Q: What surface of the target does this antibody Fv cover? The target is a DNA-binding helix-turn-helix protein from the Terrabacteria group, possibly just one domain of it.

Target: MDYRTYKMKTFAEKPEVRAEYEQLGPQYEAICAAIESRKAAGLTQKQLAEKMGTAQANISRFENGNSNPSLEFLQKMAACMGKTLHVSFE

Starting design: VH: EVQLVESGGSVVQPGRALRLSCAASGITYGLLKMYWVRQAPGKGLEWLGVINFIIDSIYYADSVKGRFTISRDNSKNTLYLQMNSLRIEDTAVYYCAKRSTILPKGPDGFAVWGQGTTVTVSS VL: QSVLTQPRSVSGSPGQSVTISCTGTSSDDYILDLVSWYQQHPGKAPKFMIYDVSNRPSGVPDRFSGSKSGNTASLIISGLQAEDEADYYCSSYLDDDTDVFGGGTQLTVL

Predicted structure:
Amino acid sequence: MDYRTYKMKTFAEKPEVRAEYEQLGPQYEAICAAIESRKAAGLTQKQLAEKMGTAQANISRFENGNSNPSLEFLQKMAACMGKTLHVSFE
Amino acid sequence: EVQLVESGGSVVQPGRALRLSCAASGITYGLLKMYWVRQAPGKGLEWLGVINFIIDSIYYADSVKGRFTISRDNSKNTLYLQMNSLRIEDTAVYYCAKRSTILPKGPDGFAVWGQGTTVTVSS
Amino acid sequence: QSVLTQPRSVSGSPGQSVTISCTGTSSDDYILDLVSWYQQHPGKAPKFMIYDVSNRPSGVPDRFSGSKSGNTASLIISGLQAEDEADYYCSSYLDDDTDVFGGGTQLTVL
Repeated sequence: MDYRTYKMKTFAEKPEVRAEYEQLGPQYEAICAAIESRKAAGLTQKQLAEKMGTAQANISRFENGNSNPSLEFLQKMAACMGKTLHVSFE
Repeated sequence: EVQLVESGGSVVQPGRALRLSCAASGITYGLLKMYWVRQAPGKGLEWLGVINFIIDSIYYADSVKGRFTISRDNSKNTLYLQMNSLRIEDTAVYYCAKRSTILPKGPDGFAVWGQGTTVTVSS
Repeated sequence: QSVLTQPRSVSGSPGQSVTISCTGTSSDDYILDLVSWYQQHPGKAPKFMIYDVSNRPSGVPDRFSGSKSGNTASLIISGLQAEDEADYYCSSYLDDDTDVFGGGTQLTVL
């Protein structure tokens, strides 16, 4: 089950989980998008880190929810995966 | 607070199957990854496998690959370890473990462990 | 057992310091900067002691510290106490989502 399907099913079944997710939301969504994009690009954490010019530990900390990444970090990550970062306030 | 409780450990004969459970409480969705780790009597900790809830992926240690299966029941917030073709060397205490949920400054490590459930494989 | 090698045992006297090493076979096989340490008393689950080489989780006494040099992470226990007698494990990521534990070190307080 992909993360988007899991998220939608969980929100429909457990409204309290949706409220909790929305408080963690931007970091959680960034982590989900990054992992999914990296795997789709066929890159290991080490390979992505090499393309970004950063340590593998930084990719690992981000993907495990243990860092608060800068906007610059996310933009560079997206670019290294052939993606574009978009941000909106709603 | 997050708590993990393993169950299902028992005494079984070689070649049999056994299913372990890990019930998680204190969180509703913030599980990124969950792990199975075992410890044979008098031996060290052995990482067995992980389920990554974001990409719906599962990885196993070579020692158990093909015989053990990790799965979950989303409705019960429960992780499973299905152990097939059990061998005497699978005798161990089996733990489930969790890293931090998404916390921007959270510690990166196996922060939460269950108490363990004991599997004995003997003839 | 693993790419992370620990001494089988170490000993020290109360009040002294001991160092437990965790050495990788190659820097390509694990992430040194993400080494974590666990304390385990007999019959108990492991307790999280150190992460990211040198950081202490909340509630861990400051006499527990960590460092790195070369391919080796070290757990340092100062002001050694009787209750520190336990098994100690290092752990790190391999690649992607897989992890490894060191073989463990039995600390005896004499």

A: A mostly helical one. All structures and outcomes here are computed, not measured, and numbering runs sequentially along each chain. The heavy chain covers a largely hydrophobic patch that includes target V17, Y21, L24, Y28, C32 and I35, and reaches target N64 and N66. The light chain faces a basic region, where its aspartates form salt bridges with target R38, K46 and R61.

Q: I'm tempted to drop the first round, heavy Y29R/D108H. Would I miss a better binder?

A: No, it's predicted to bind about the same, so the start remains the working design. Heavy Y29 lies against target V17, E20, Y21 and L24, whereas arginine only grazes target Q23. Histidine at heavy 108 keeps the contact with target N66, adds R61 and hydrogen-bonds to S60. The loss and gain may cancel.

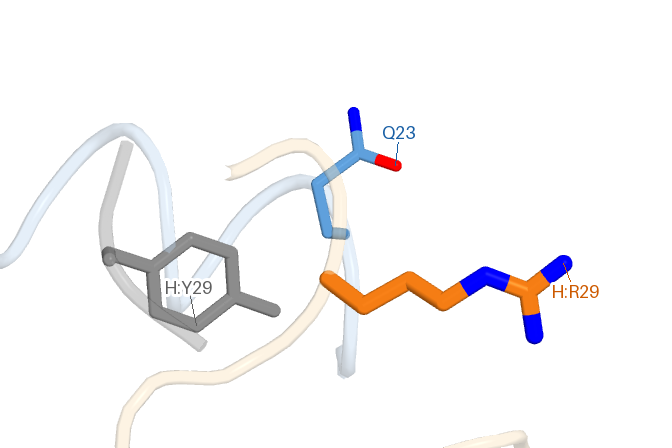
Heavy Y29R near target Q23, with the old binder laid onto the new pose, the old side chain gray, the new one orange and the target blue. Throughout, dashed lines are the polar contacts of just the one model drawn; only those that persist from model to model count as bonds in the text.

Q: If light D33A/D95N were built, would it beat the working design?

A: Probably not; it's expected to fall short. Light D33 sits at the fringe of target A57 and R61, and light D95 near target T44, Q45, K46 and Q56. Removing negative charge beside basic residues may hurt, but the variant has no reliable pose, and neither mutation can be singled out.

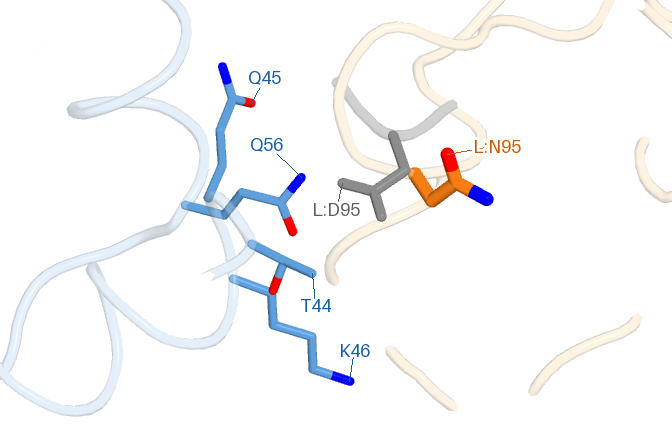
Light D95N with target T44, Q45, K46 and Q56.

Q: Does light L34E make this a better binder?

A: No, a worse one in the predictions. The leucine rests on target A57 and R61. Glutamate might seem a natural partner for arginine, but this spot may need nonpolar surface instead. That is inference, since the new pose is uncertain.

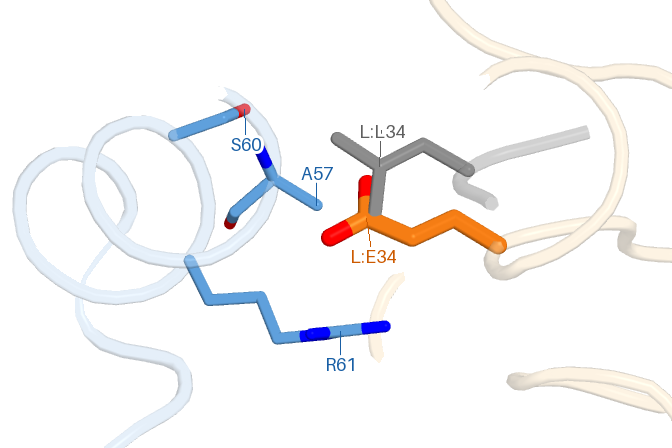
Light L34E beside target A57, S60 and R61.

Q: Would skipping heavy D56V mean missing a better binder?

A: No, modelled binding is about level, and the working design stays. The aspartate leans on target M1, while valine finds no lasting partner. That contact seems to count for little in this design.

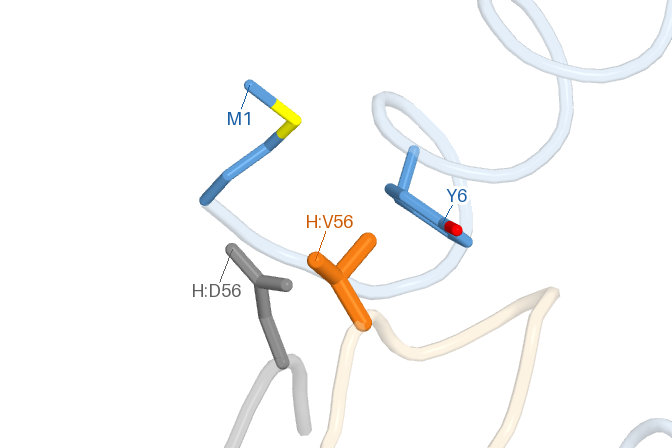
Heavy D56V with target M1 and Y6.

Q: Assuming heavy D108E were built, would it come out ahead?

A: Probably not; computed binding is weaker. The aspartate sits against target N66. Glutamate keeps the charge but adds a methylene, so its length may be the problem, though no dependable pose shows how.

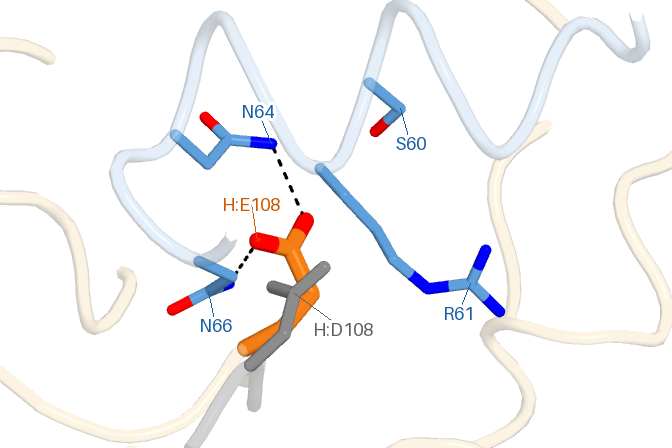
Heavy D108E among target S60, R61, N64 and N66.

Q: Does light D95V improve the binder?

A: No, it's predicted to be far worse. The aspartate only brushes target T44, Q45, K46 and Q56, and the valine variant can't be placed with confidence. Both variants lacking this aspartate decline, suggesting that its charge suits these polar surroundings even without close contact.

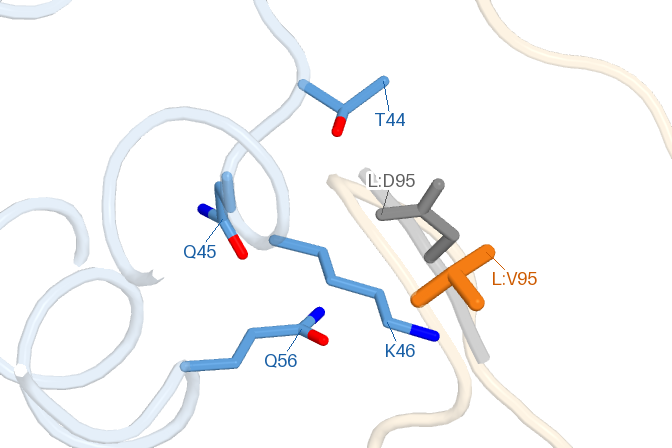
Light D95V with target T44, Q45, K46 and Q56.

Q: I'm tempted to drop heavy Y29V/I54L. Would I lose a better binder?

A: Yes, keep it; predicted binding is far better, and it becomes the working design. Heavy I54 touches target C32 and I35, but leucine settles among target Y6, K7, T10, Y21 and Y28, with its backbone hydrogen-bonded to Y28. Heavy V29 makes no steady contact, and heavy L31 takes over target V17, E20 and Y21 from the departed tyrosine. Heavy L32 leaves target Y28. The two loops seem to seat their leucines better on this aromatic surface, with the credit going to the pair of mutations.

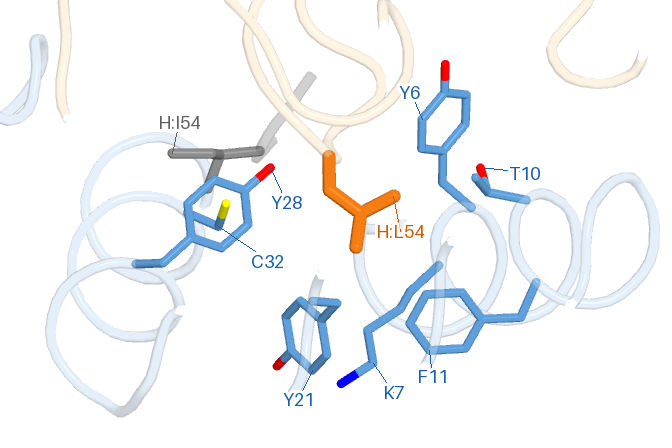
Heavy I54L with target Y6, K7, T10, F11, Y21, Y28 and C32, the old binder superimposed on the new pose.

Q: Would heavy R99H, built on that, beat the working design?

A: Probably not; it's expected to fall far short. Histidine lies against target N64, which arginine only skims, and the light chain gains contacts with target K46, Q56 and A57. However, heavy F53 comes off target Y28 and I35, and heavy L54 off target K7. Those losses may outweigh the gains.

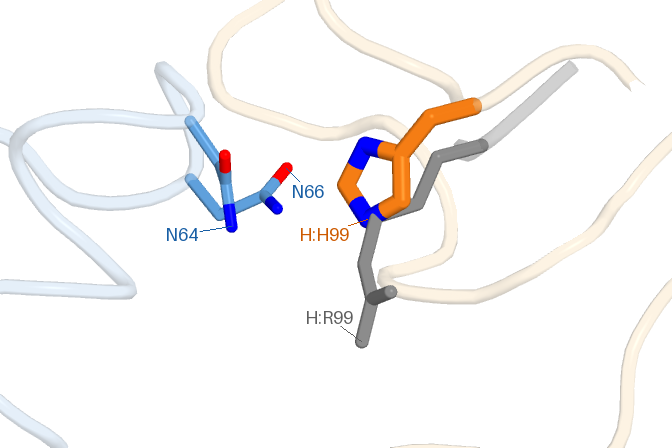
Heavy R99H beside target N64 and N66.

Q: Does heavy D56G make a better binder?

A: No, a worse one, as modelled. The aspartate is loosely near target M1, Y6 and K39, and glycine only near Y6. The pose shifts: heavy L54 gains target C32, but heavy L31 loses target V17 and Y28. Since valine is tolerated here in the starting design, glycine's flexibility may matter more than the missing charge.

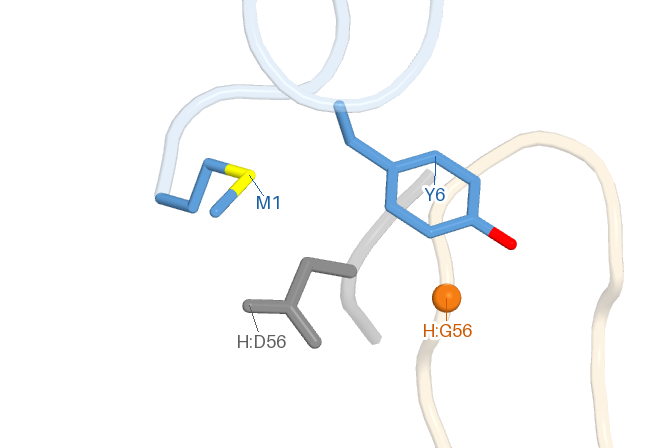
Heavy D56G with target M1 and Y6.

Q: If I leave out heavy T28D, do I miss a better binder?

A: No, drop it; predicted binding declines sharply. Both side chains touch target V17, but only threonine hydrogen-bonds to target E20, whose negative charge probably repels aspartate. Heavy L31 and F53 also lose target Y28, and a new salt bridge from light D97 to target K39 doesn't compensate.

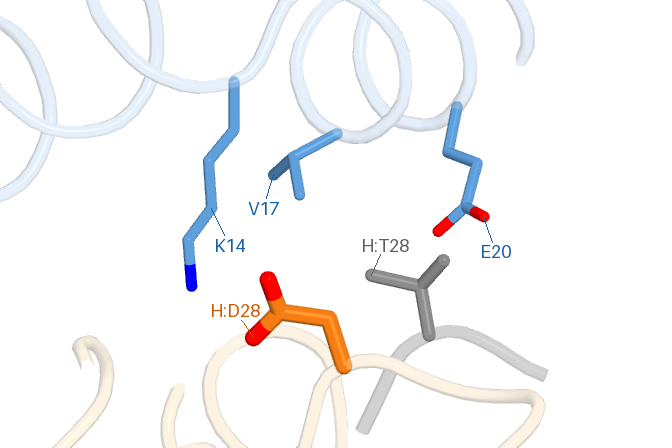
Heavy T28D with target K14, V17 and E20.

Q: Suppose heavy L103F/light L34V were built. Would it outdo the working design?

A: Probably not; it's computed to be much weaker. Heavy L103 touches target L24, and phenylalanine extends that to Q27, Y28 and I31. Meanwhile, the shorter light V34 scarcely reaches target A57 and R61, where leucine sits snugly. That loss would fit the light L34E result, but the bulky ring could also be responsible.

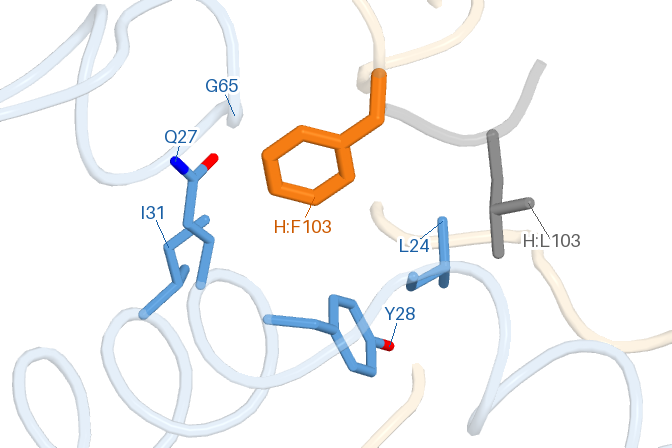
Heavy L103F with target L24, Q27, Y28, I31 and G65, the old binder superimposed on the new pose.

Q: Is the binder better with heavy L32P?

A: No, the prediction is far worse. This leucine has no stable target contact in the working design, and proline gains one with target Y28. But neighbouring heavy L31 loses target V17, E20 and Y21, perhaps because proline's constrained backbone reshapes the loop.

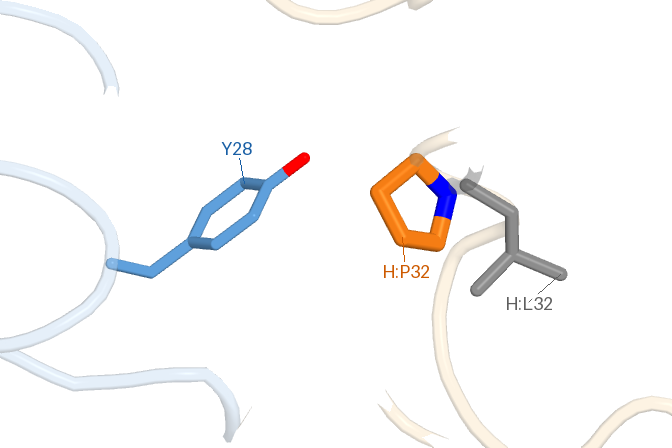
Heavy L32P beside target Y28.

Q: Would dropping heavy I102L cost me a better binder?

A: No, binding is expected to decline. Both isomers touch target Y28, with leucine trading target G65 for I31. Although the heavy chain gains contacts with target Y6, heavy L31 and F53 lose target Y28, and heavy F53 also loses target I35. Moving the side-chain branch may disturb the cluster around target Y28.

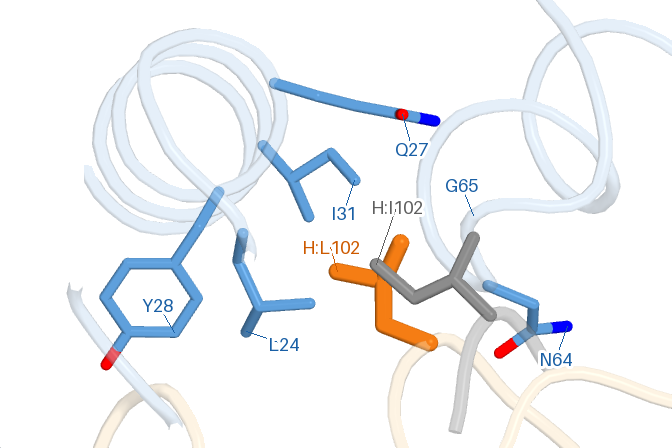
Heavy I102L with target L24, Q27, Y28, I31, N64 and G65.

Q: Assuming heavy I55V were built, would it beat the working design?

A: Most likely, yes; predicted binding improves, and it's carried forward. Both side chains lie on target C32 and I35, with valine exchanging target Y3 for E36. Heavy N52 replaces heavy F53 against target I35, and heavy D56 hydrogen-bonds to the backbone of target M1. The smaller side chain may let the loop settle better, even though heavy D73 comes near the like-charged target E13.

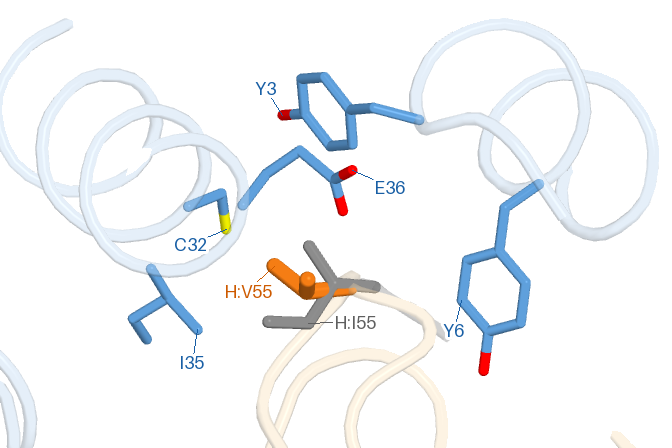
Heavy I55V with target Y3, Y6, C32, I35 and E36.

Q: Does heavy R99H make this working design a better binder?

A: Yes, it's predicted to, and it's kept. Histidine again closes onto target N64, which arginine hardly reaches. This time heavy F53 and L54 keep their contacts, heavy D108 gains a hydrogen bond to target N64, and light D52 forms a salt bridge with target R61. Light D97 also moves away from the like-charged target E63. Only heavy I55V separates this round from the earlier heavy R99H round, so histidine's benefit appears to depend on that valine.

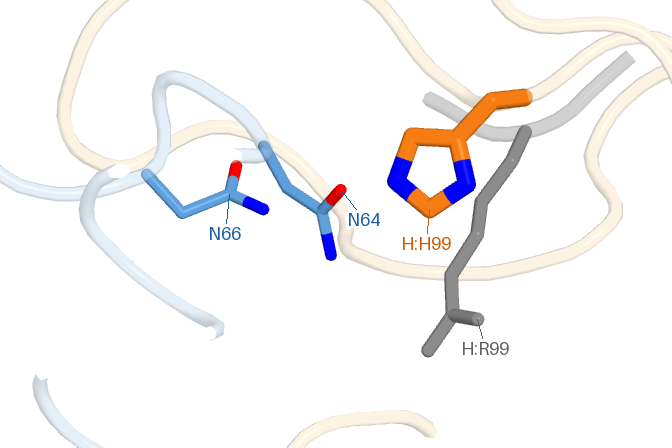
Heavy R99H beside target N64 and N66.

Q: Which design is best overall?

A: The one carrying heavy Y29V/I54L/I55V/R99H, with the light chain unchanged. It's predicted to bind far better than the start, and its interface is modelled with confidence.

Final design: VH: EVQLVESGGSVVQPGRALRLSCAASGITVGLLKMYWVRQAPGKGLEWLGVINFLVDSIYYADSVKGRFTISRDNSKNTLYLQMNSLRIEDTAVYYCAKHSTILPKGPDGFAVWGQGTTVTVSS VL: QSVLTQPRSVSGSPGQSVTISCTGTSSDDYILDLVSWYQQHPGKAPKFMIYDVSNRPSGVPDRFSGSKSGNTASLIISGLQAEDEADYYCSSYLDDDTDVFGGGTQLTVL

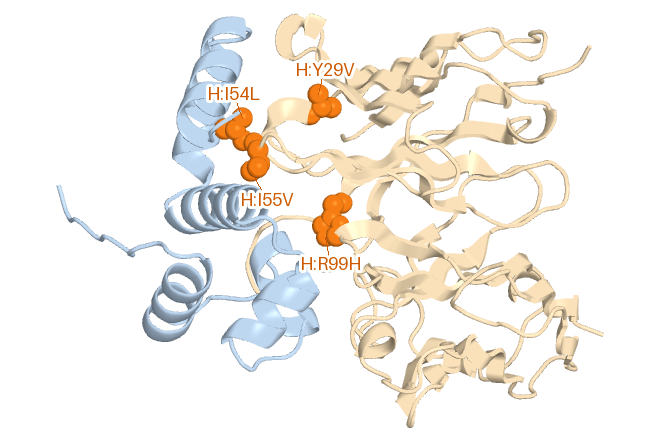
The whole final complex, with the target pale blue, the binder pale orange and the side chains that differ from the start as orange spheres.

Q: So what does this target want from a binder?

A: The predictions favor a hydrophobic cluster around target Y28, made of heavy L31, F53, L54 and I102. They favor leucine at heavy 54 paired with the small heavy V29, and a compact valine at heavy 55 against target C32 and I35.

Around that core, they favor well-matched polar groups: the hydroxyl of heavy T28 for target E20, the short heavy D108 by target N64 and N66, and histidine at heavy 99 provided heavy V55 is present. In the light chain, they favor L34 against target A57 and R61, and D95 near target K46, while light D52 and D97 supply salt bridges to target R61 and R38.

They argue against an acid at heavy 28 or light 34, glutamate at heavy 108, removal of the light 95 aspartate, proline at heavy 32 and glycine at heavy 56. They also disfavor buying a new contact at the price of pulling heavy L31 or F53 off target Y28, even through a swap as mild as heavy I102L.